# Mutations in an antibody Fv modelled against a PemK/MazF family toxin

The target is a type II toxin-antitoxin system PemK/MazF family toxin from Eubacteriales: MYIQGTVIDIEFPFQGDSQKTKRRPAVVTDFDDMHTTVILLKVTSHEPRTDYDYVLLDAGMAGLKEGSVIRCNHILTVNNDLLCDKRGDLSRRDFIRVLALYQTALISGSEELY

The starting Fv, with VH and VL each numbered sequentially: VH: EVQLVESGGGLVQPGGSLRLSCAASGFTEFDPFMHWVRQAPGKGLEWVASINMYNDPTYYADSVKGRFTISADTSKNTAYLQMNSLRAEDTAVYYCAREDLGSRSLRRIFFDYWGQGTLVTVSS VL: DIQMTQSPSSLSASVGDRVTITCRASQDISNYLAWYQQKPGKAPKLLIYSASTLQSGVPSRFSGSRSGTDFTLTISSLQPEDFATYYCQQGSIPGMLITFGQGTKVEIK

In silico complex, binder last:
Amino acid sequence: MYIQGTVIDIEFPFQGDSQKTKRRPAVVTDFDDMHTTVILLKVTSHEPRTDYDYVLLDAGMAGLKEGSVIRCNHILTVNNDLLCDKRGDLSRRDFIRVLALYQTALISGSEELY
Amino acid sequence: EVQLVESGGGLVQPGGSLRLSCAASGFTEFDPFMHWVRQAPGKGLEWVASINMYNDPTYYADSVKGRFTISADTSKNTAYLQMNSLRAEDTAVYYCAREDLGSRSLRRIFFDYWGQGTLVTVSS
Amino acid sequence: DIQMTQSPSSLSASVGDRVTITCRASQDISNYLAWYQQKPGKAPKLLIYSASTLQSGVPSRFSGSRSGTDFTLTISSLQPEDFATYYCQQGSIPGMLITFGQGTKVEIK
């Protein structure tokens, strides 16, 4: 089931090594028109590095620790057979800003795909 | 009920300026963009400009770069198009438009919602 | 810098006719194409998105298809209310690549 703004735990590959994964939080952000695939954005506790990195204002509502960062151009695409293994939801104000940065990354061709 | 309302059109001399507004209401969705599309009398549709309402990247068609400026006031859910150095070829109905995020992927830009349009006439 | 070429520029047809309008992209745009209907004095109305998906509330006599870079809007049985101008639009990302075809005016005899 596809629900935008939900924070879930998932096996997220390491950048540069698709054989190796780690369970980490990710944000359900977008989908294809057929709703067969879901676009996830990487969550990290590391400092923001680029203009596409967004520091959450309402991390508690998201089930995340204070200072958590959404890397809005770090994209994992999965089949829409995700279970409801939910941490929390982004607040409306956080999700609006995540969507804005995500779409800006798409327009500028700045995606980092996993 | 979603509504887009343009205003600010009118008659202006070449070299003049106008400021258009597009007020949005009834949106509960998170679409970050507002777009302007124009149509000269008897002609086709031409995309003009877009703004990301929340982080302010702006995008312009080549035909208007340097003359038009798009801006937004997110507290009023309103976008603006400042049109300077107007020329006869800028005469058009100007529409604002938005996507419906709940029906499609953000990886494609298609316009579900259009305002009624506001006429800009540039004539001596 | 994607060009969208519509054909024909205009056509006349009778009620009940099958009408076909084509739009050709200058390069591959996948299925990232929409069709709009515009009646005189009105804003455009989205008919079809993603090449072939019918927008909610649009009659089933409208359909869209894709073959490579060629896209087709078909009206299976033209009705009097279908008198309008039709536009294709590509909205590919990356870049703000929003381009409309020049339009096809459909006149009912």
């Amino acid at each position: 089931m596809y629900i935008q703004g939900t924070v879930i735990d998932i096996e997220f590959p390491f950048q540069g090594d698709s054989q190796k994964t780690k369970r980490r939080p990710a944000v359900v952000t977008d989908f294809d028109d057929m709703h067969t695939t879901v676009i996830l954005l990487k969550v990290t506790s590391h400092e923001p590095r680029t203009d596409y990195d967004y520091v959450l204002l309402d991390a508690g509502m998201a089930g995340l620790k204070e200072g958590s960062v959404i890397r809005c151009n770090h994209i994992l695409t999965v089949n829409n057979d995700l279970l409801c293994d939910k941490r929390g939801d982004l607040s409306r104000r956080d999700f609006i800003r995540v969507l804005a940065l995500y779409q800006t990354a798409l327009i500028s061709g700045s995606e980092e795909l996993y | 009920e979603v509504q887009l309302v343009e205003s600010g059109g009118g008659l202006v001399q070449p070299g003049g300026s106008l400021r258009l507004s597009c007020a949005a209401s009834g949106f509960t969705e998170f679409d970050p963009f507002m777009h302007w599309v124009r149509q000269a009398p008897g002609k086709g549709l031409e995309w003009v400009a877009s703004i990301n309402m929340y982080n302010d990247p702006t995008y312009y068609a080549d035909s208007v770069k340097g003359r038009f400026t798009i801006s937004a006031d997110t507290s009023k859910n309103t976008a603006y198009l400042q049109m300077n150095s107007l020329r006869a070829e800028d005469t058009a109905v100007y529409y604002c438009a938005r996507e419906d995020l709940g029906s499609r992927s953000l990886r494609r830009i298609f316009f579900d919602y259009w305002g009624q349009g506001t006429l800009v006439t540039v004539s001596s | 810098d994607i060009q969208m070429t519509q054909s024909p520029s205009s056509l006349s047809a009778s009620v009940g006719d099958r009408v076909t309008i084509t739009c050709r992209a200058s390069q591959d745009i996948s299925n990232y194409l929409a069709w709009y209907q515009q009646k005189p004095g009105k804003a455009p109305k989205l008919l079809i998105y993603s090449a072939s998906t019918l927008q909610s509330g649009v009659p089933s006599r409208f359909s869209g298809s894709r073959s490579g870079t060629d896209f087709t809007l078909t009206i299976s049985s033209l009705q009097p209310e279908d008198f309008a101008t039709y536009y294709c639009q590509q909205g590919s990302i990356p870049g703000m690549l929003i381009t409309f075809g020049q339009g096809t005016k459909v006149e009912i005899k």

All structures and effects on binding described here are computed rather than measured, and they may be mistaken.

## The VH loops along the target's helix and strand

In round 1, VH Leu106Phe in CDR-H3 ranks worse than the starting design. The leucine rests against Leu99 and Tyr102 on the target's helix and Asp30 on a nearby strand, and its backbone forms a hydrogen bond with that aspartate. Phenylalanine preserves the bond but trades the packing on Asp30 for target Gln103, while VH Tyr54 picks up target Arg97. The larger, flatter side chain may fit less comfortably between strand and helix in this setting. The starting sequence remains the working design.

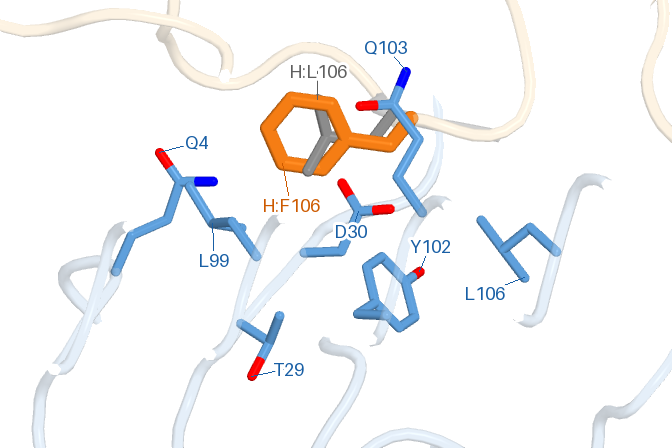
VH Leu106Phe near target Asp30, Leu99, Tyr102 and Gln103, with the old side chain in gray, the new one in orange and the target's residues in blue. Each close-up shows one of several predicted models, with close polar atoms joined by dashes; some don't hold up in repeat predictions, and the text doesn't count them.

Round 2 introduces VH Tyr59Arg in CDR-H2, and the variant ranks far worse. The tyrosine lies against target Ile107, whereas with arginine the complex has no reliably predicted arrangement. An aromatic ring offers isoleucine a broad nonpolar surface, which a flexible, charged side chain probably cannot replace.

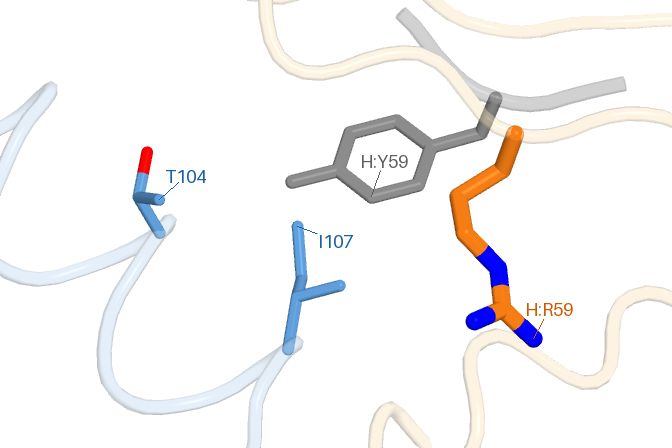
VH Tyr59Arg beside target Thr104 and Ile107.

VH Ser105Leu, the CDR-H3 mutation of round 3, ranks far worse than the working design. Serine hydrogen-bonds to the backbone of target Phe31, sits against target Asp32 and bonds through its own backbone to target Asp33. The leucine variant cannot be placed on the target with confidence. Leucine lacks a hydroxyl and adds nonpolar bulk, so it is likely a poor match for this close approach to exposed backbone and acidic side chains.

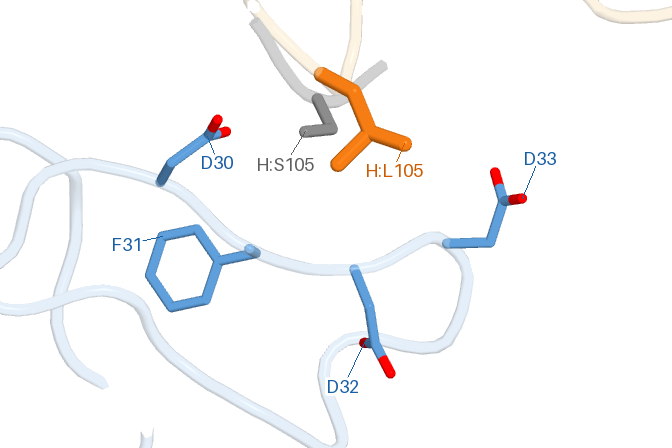
VH Ser105Leu with target Asp30, Phe31, Asp32 and Asp33.

Round 4 changes the neighbouring residue with VH Arg104Ile, which also ranks far worse. The arginine only grazes target Asp30 and Asp33, yet the prediction yields no dependable complex once isoleucine replaces it. Such slight contact does not account for so large a loss. One possibility is that the positive charge favors this acidic patch, since electrostatic attraction does not require tight packing.

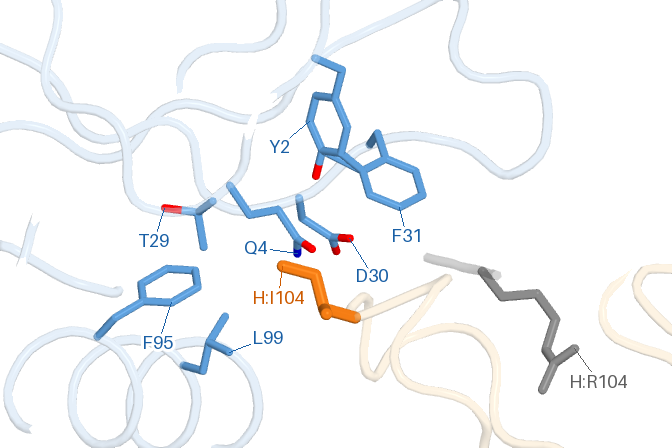
VH Arg104Ile laid onto the earlier design's pose, near target Gln4, Asp30, Phe31, Phe95 and Leu99.

With VH Phe33Tyr in CDR-H1, the round 5 design ranks worse. Phenylalanine covers target Gln103 and Ile107, a helical turn apart, while the tyrosine variant's position on the target is uncertain. The only chemical addition is a hydroxyl, which may crowd the site or become buried without a hydrogen-bonding partner.

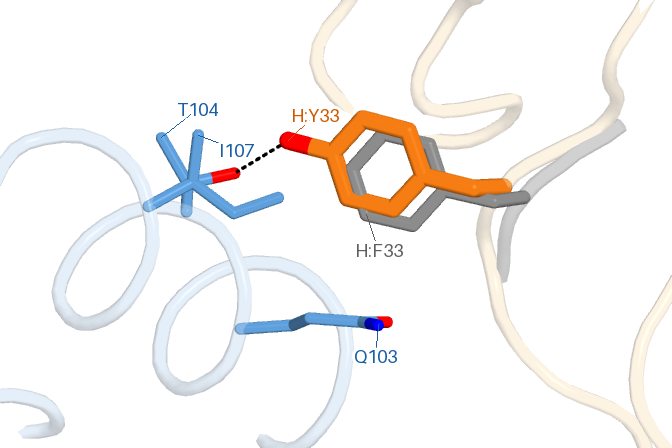
VH Phe33Tyr next to target Gln103, Thr104 and Ile107.

Round 6 tests VH Arg104Phe in CDR-H3, and the result ranks far worse. Arginine's glancing contacts with target Asp30 and Asp33 give way to a model too uncertain to interpret. An aromatic ring does not stand in for arginine any more than a branched aliphatic group does, which is consistent with a need for charge or polarity here.

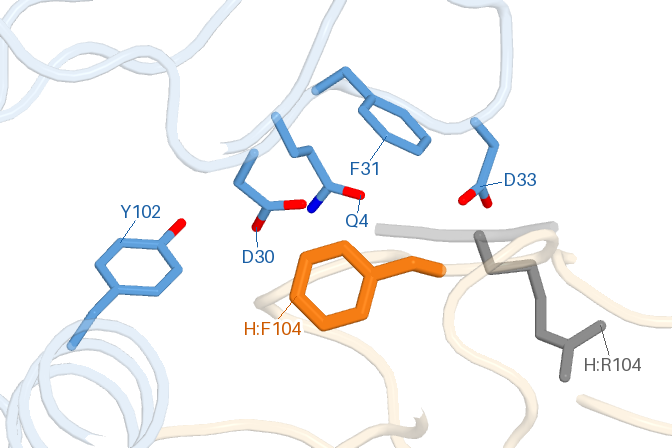
VH Arg104Phe superimposed on the earlier design's pose, with target Asp30, Phe31, Asp33 and Tyr102.

The ranking is essentially unchanged by VH Phe30Ile, the CDR-H1 mutation of round 7. Phenylalanine leans on target Arg92 and Ile96 near the beginning of the helix, whereas isoleucine makes no persistent contact with the target. This packing therefore appears dispensable. The mutation brings no advantage and is not kept.

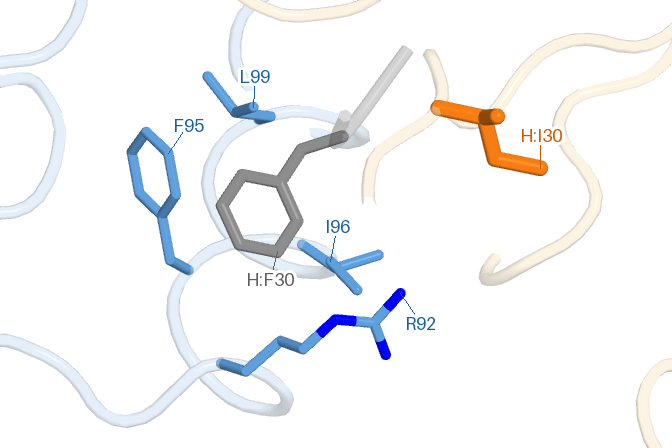
VH Phe30Ile near target Arg92, Phe95, Ile96 and Leu99.

In round 8, VH Arg104Trp in CDR-H3 ranks far worse than the working design, which is still the starting sequence. The arginine at the edge of target Asp30 and Asp33 is again removed, and again no trustworthy complex emerges. Isoleucine, phenylalanine and tryptophan differ in size and shape, but all are uncharged and largely hydrophobic. Their shared result suggests that the arginine matters for its charge or for the shape of the loop, although these variants cannot separate the two roles.

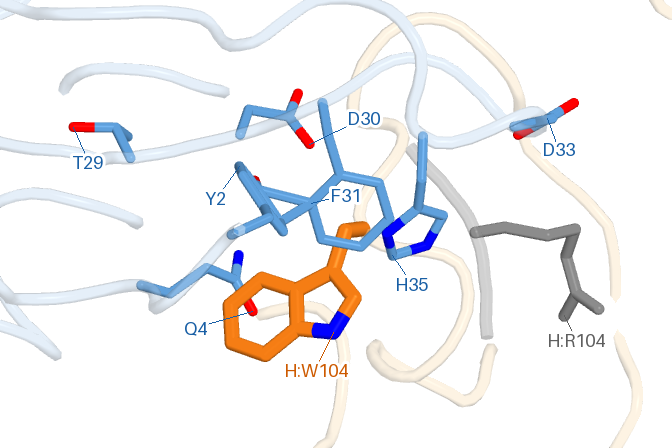
VH Arg104Trp overlaid on the earlier design's pose, among target Tyr2, Gln4, Asp30, Asp33 and His35.

## CDR-L3 at the end of the helix

Round 9 makes the mutation VL Pro94Met, and the design ranks far better. Proline only brushes target Leu106, Ile107, Ser108 and Gly109, and methionine has similarly light contact with target Leu106, Ile107 and Glu111. Other changes appear across the interface. VH Tyr54 gains packing and a backbone hydrogen bond with target Arg97, VH Arg107 reaches target Ile39, and VH Pro57 leaves target Thr104.

The methionine's own contacts explain little of the gain. Proline restricts the backbone, so its removal may let CDR-L3 relax and the whole Fv settle differently against the helix. VL Pro94Met is carried into the working design.

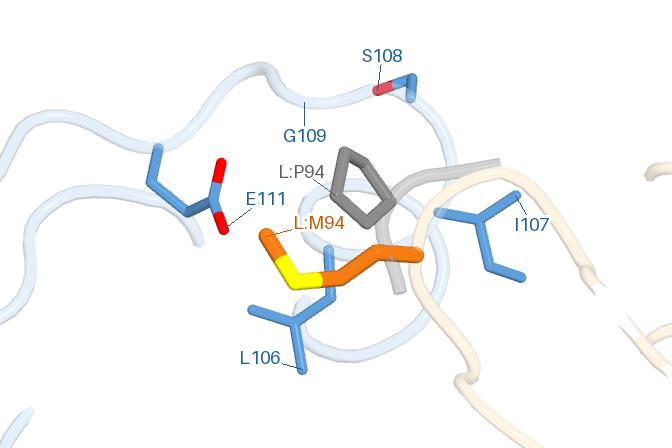
VL Pro94Met beside target Leu106, Ile107, Ser108, Gly109 and Glu111.

At the same position, VL Met94Arg ranks about level with the new working design in round 10. Arginine turns methionine's faint contact with target Glu111 into a salt bridge, while VH Arg108 loses its packing against target Asp33. A salt bridge near solvent often adds little, because both charges are already well hydrated. The similar standing of two chemically different residues supports the idea that the earlier gain comes from removing proline. Methionine stays.

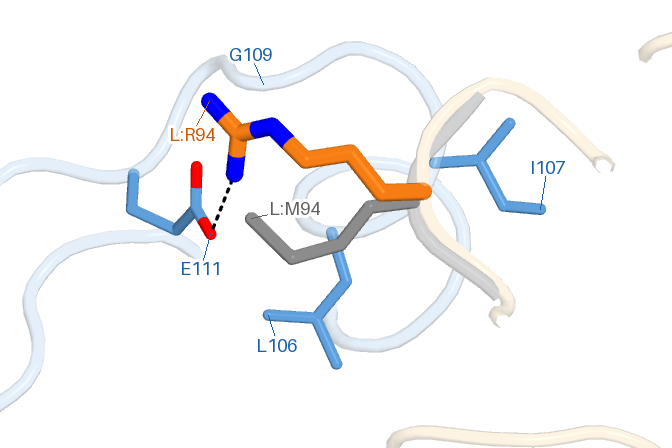
VL Met94Arg with target Leu106, Ile107, Gly109 and Glu111.

## The helical face shared by VH and VL

Round 11 applies VH Leu106Phe in CDR-H3 to the design carrying VL Met94, where it ranks about the same. Here the leucine contacts target Asp30, Leu99, Tyr102 and Gln103, and its backbone hydrogen-bonds to Asp30 and Gln103. Phenylalanine keeps those bonds and exchanges target Tyr102 for target Gln4. Elsewhere, VH Asp31 gains a hydrogen bond to target Gln103 and VH Pro32 meets target Ile96 and Leu99, but VH Tyr54 loses its backbone bond to target Arg97.

These changes may roughly cancel. Taken with round 1, the result suggests that the cost of phenylalanine depends on the surrounding design. It outranks leucine in neither setting, and leucine is retained.

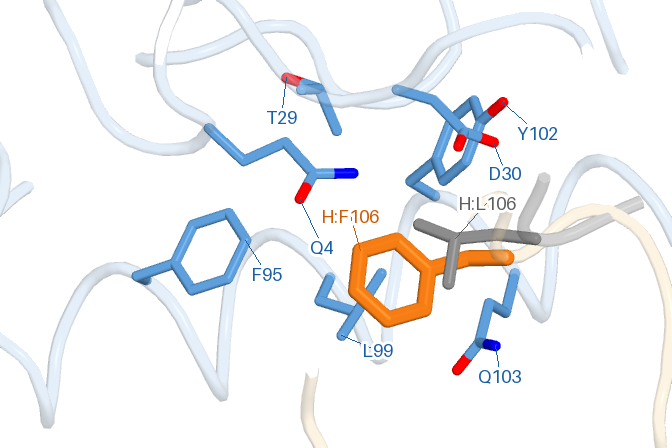
VH Leu106Phe among target Gln4, Asp30, Leu99, Tyr102 and Gln103.

The round 12 variant, VL Ile93Met in CDR-L3, ranks worse. Both side chains lie against target Gln103, Leu106 and Ile107. VH Arg107 gains a hydrogen bond to target Tyr102, and the backbone bond from VH Tyr54 to target Arg97 disappears. These contacts offer no clear cause, but a compact, branched side chain may fit this surface at a lower cost in flexibility than the linear methionine.

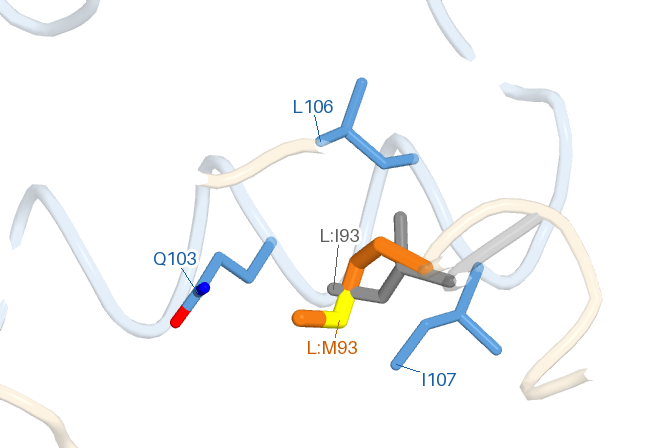
VL Ile93Met against target Gln103, Leu106 and Ile107.

VH Tyr59Ser in CDR-H2 follows in round 13 and ranks far worse. Tyrosine still contacts target Ile107 in the working design, but the serine variant has no well-defined placement on the target. A small polar residue thus fares as poorly as the long, charged one of round 2. The simplest inference is that both suffer from the loss of the ring.

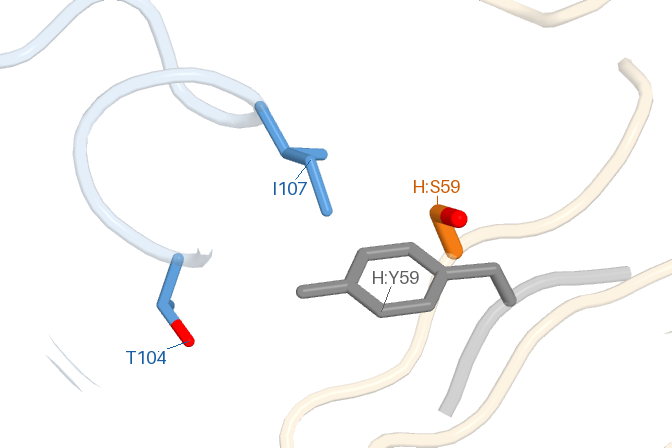
VH Tyr59Ser near target Thr104 and Ile107.

In round 14, the design with VH Asp31Gly in CDR-H1 ranks better. Aspartate has no lasting contact with the target, and glycine only skims target Ile96. However, the adjacent VH Pro32 now rests on target Ile96 and Leu99, and VH Tyr54 adds target Ala100. In exchange, VH Tyr54 gives up its backbone bond to target Arg97, and packing is lost between VH Arg107 and target Ile39 and between VH Arg108 and target Asp33.

Removing a charged side chain and freeing the backbone may help CDR-H1 lie against this nonpolar stretch of helix. The new VH Pro32 contacts are probably not the whole explanation, since they also appear in round 11 without a gain. VH Asp31Gly joins the working design.

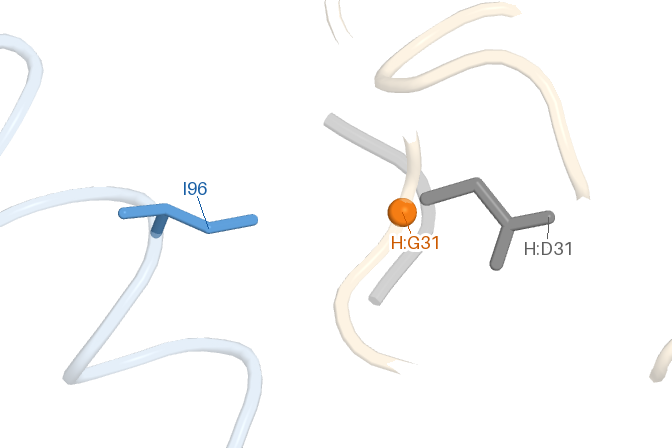
VH Asp31Gly beside target Ile96.

Round 15 brings VL Ile93Leu in CDR-L3, with no appreciable change in rank. Leucine covers target Gln103, Leu106 and Ile107 as isoleucine does, although VH Leu106 loses its packing with target Tyr102 and VL Met94 with target Leu106. Alongside round 12, this hints that branched aliphatic residues suit the position, with the caveat that the two mutations are made in different working designs. Isoleucine is kept.

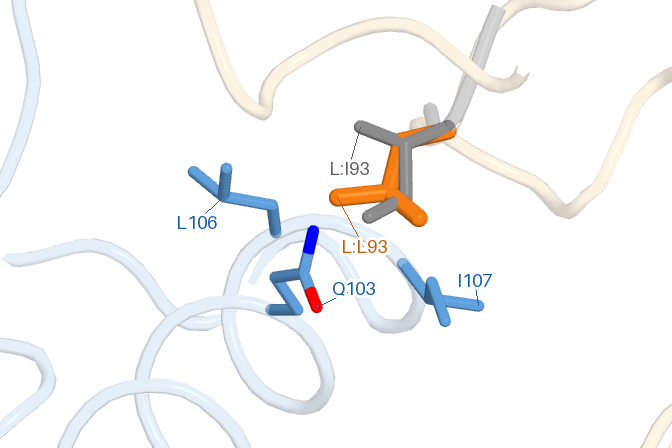
VL Ile93Leu with target Gln103, Leu106 and Ile107.

## The interface as a whole

The best design combines VH Asp31Gly/VL Pro94Met and ranks far better than the start, with a confidently predicted interface: VH: EVQLVESGGGLVQPGGSLRLSCAASGFTEFGPFMHWVRQAPGKGLEWVASINMYNDPTYYADSVKGRFTISADTSKNTAYLQMNSLRAEDTAVYYCAREDLGSRSLRRIFFDYWGQGTLVTVSS VL: DIQMTQSPSSLSASVGDRVTITCRASQDISNYLAWYQQKPGKAPKLLIYSASTLQSGVPSRFSGSRSGTDFTLTISSLQPEDFATYYCQQGSIMGMLITFGQGTKVEIK

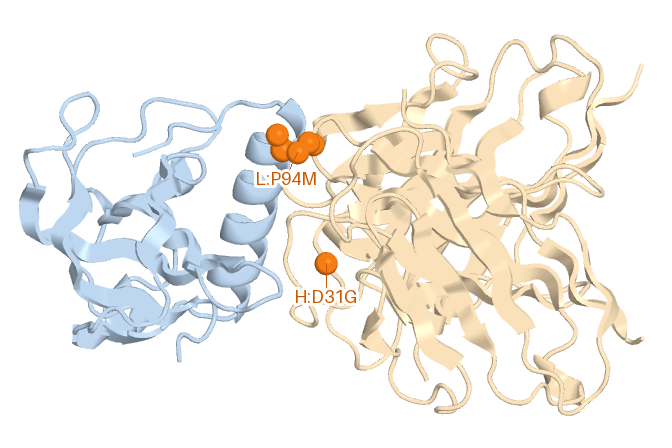
The whole final complex, with the target in pale blue, the Fv in pale orange and the side chains that differ from the start as orange spheres.

The predictions favor a binder that covers the target's helix with nonpolar side chains. VH Phe33, VH Tyr59, VL Ile93 and VL Met96 gather around target Ile107, whose backbone hydrogen-bonds to that of VL Gly95. The preferred residues there are phenylalanine at VH 33, tyrosine at VH 59 and isoleucine or leucine at VL 93. Along the helix, VH Pro32, Tyr54, Leu101 and Arg107 add packing, VH Asn52 and Asn55 hydrogen-bond to target Thr104, and VH Glu29 pairs with target Arg92, though none of these positions is tested by mutation.

At the acidic stretch from target Asp30 to Asp33, the models favor polar and positive partners. These are a small hydrogen-bonding serine at VH 105, arginine at VH 104 and the untested VH Arg108, which forms a salt bridge with target Asp33. Leucine at VH 106 is enough to span strand and helix.

The gains in predicted binding come from loop positions with little direct contact: glycine at VH 31, and methionine in place of proline at VL 94, where arginine does about as well. The predictions argue against hydrophobic replacements at VH 104 and 105, loss of the ring at VH 59, an added hydroxyl at VH 33 and methionine at VL 93.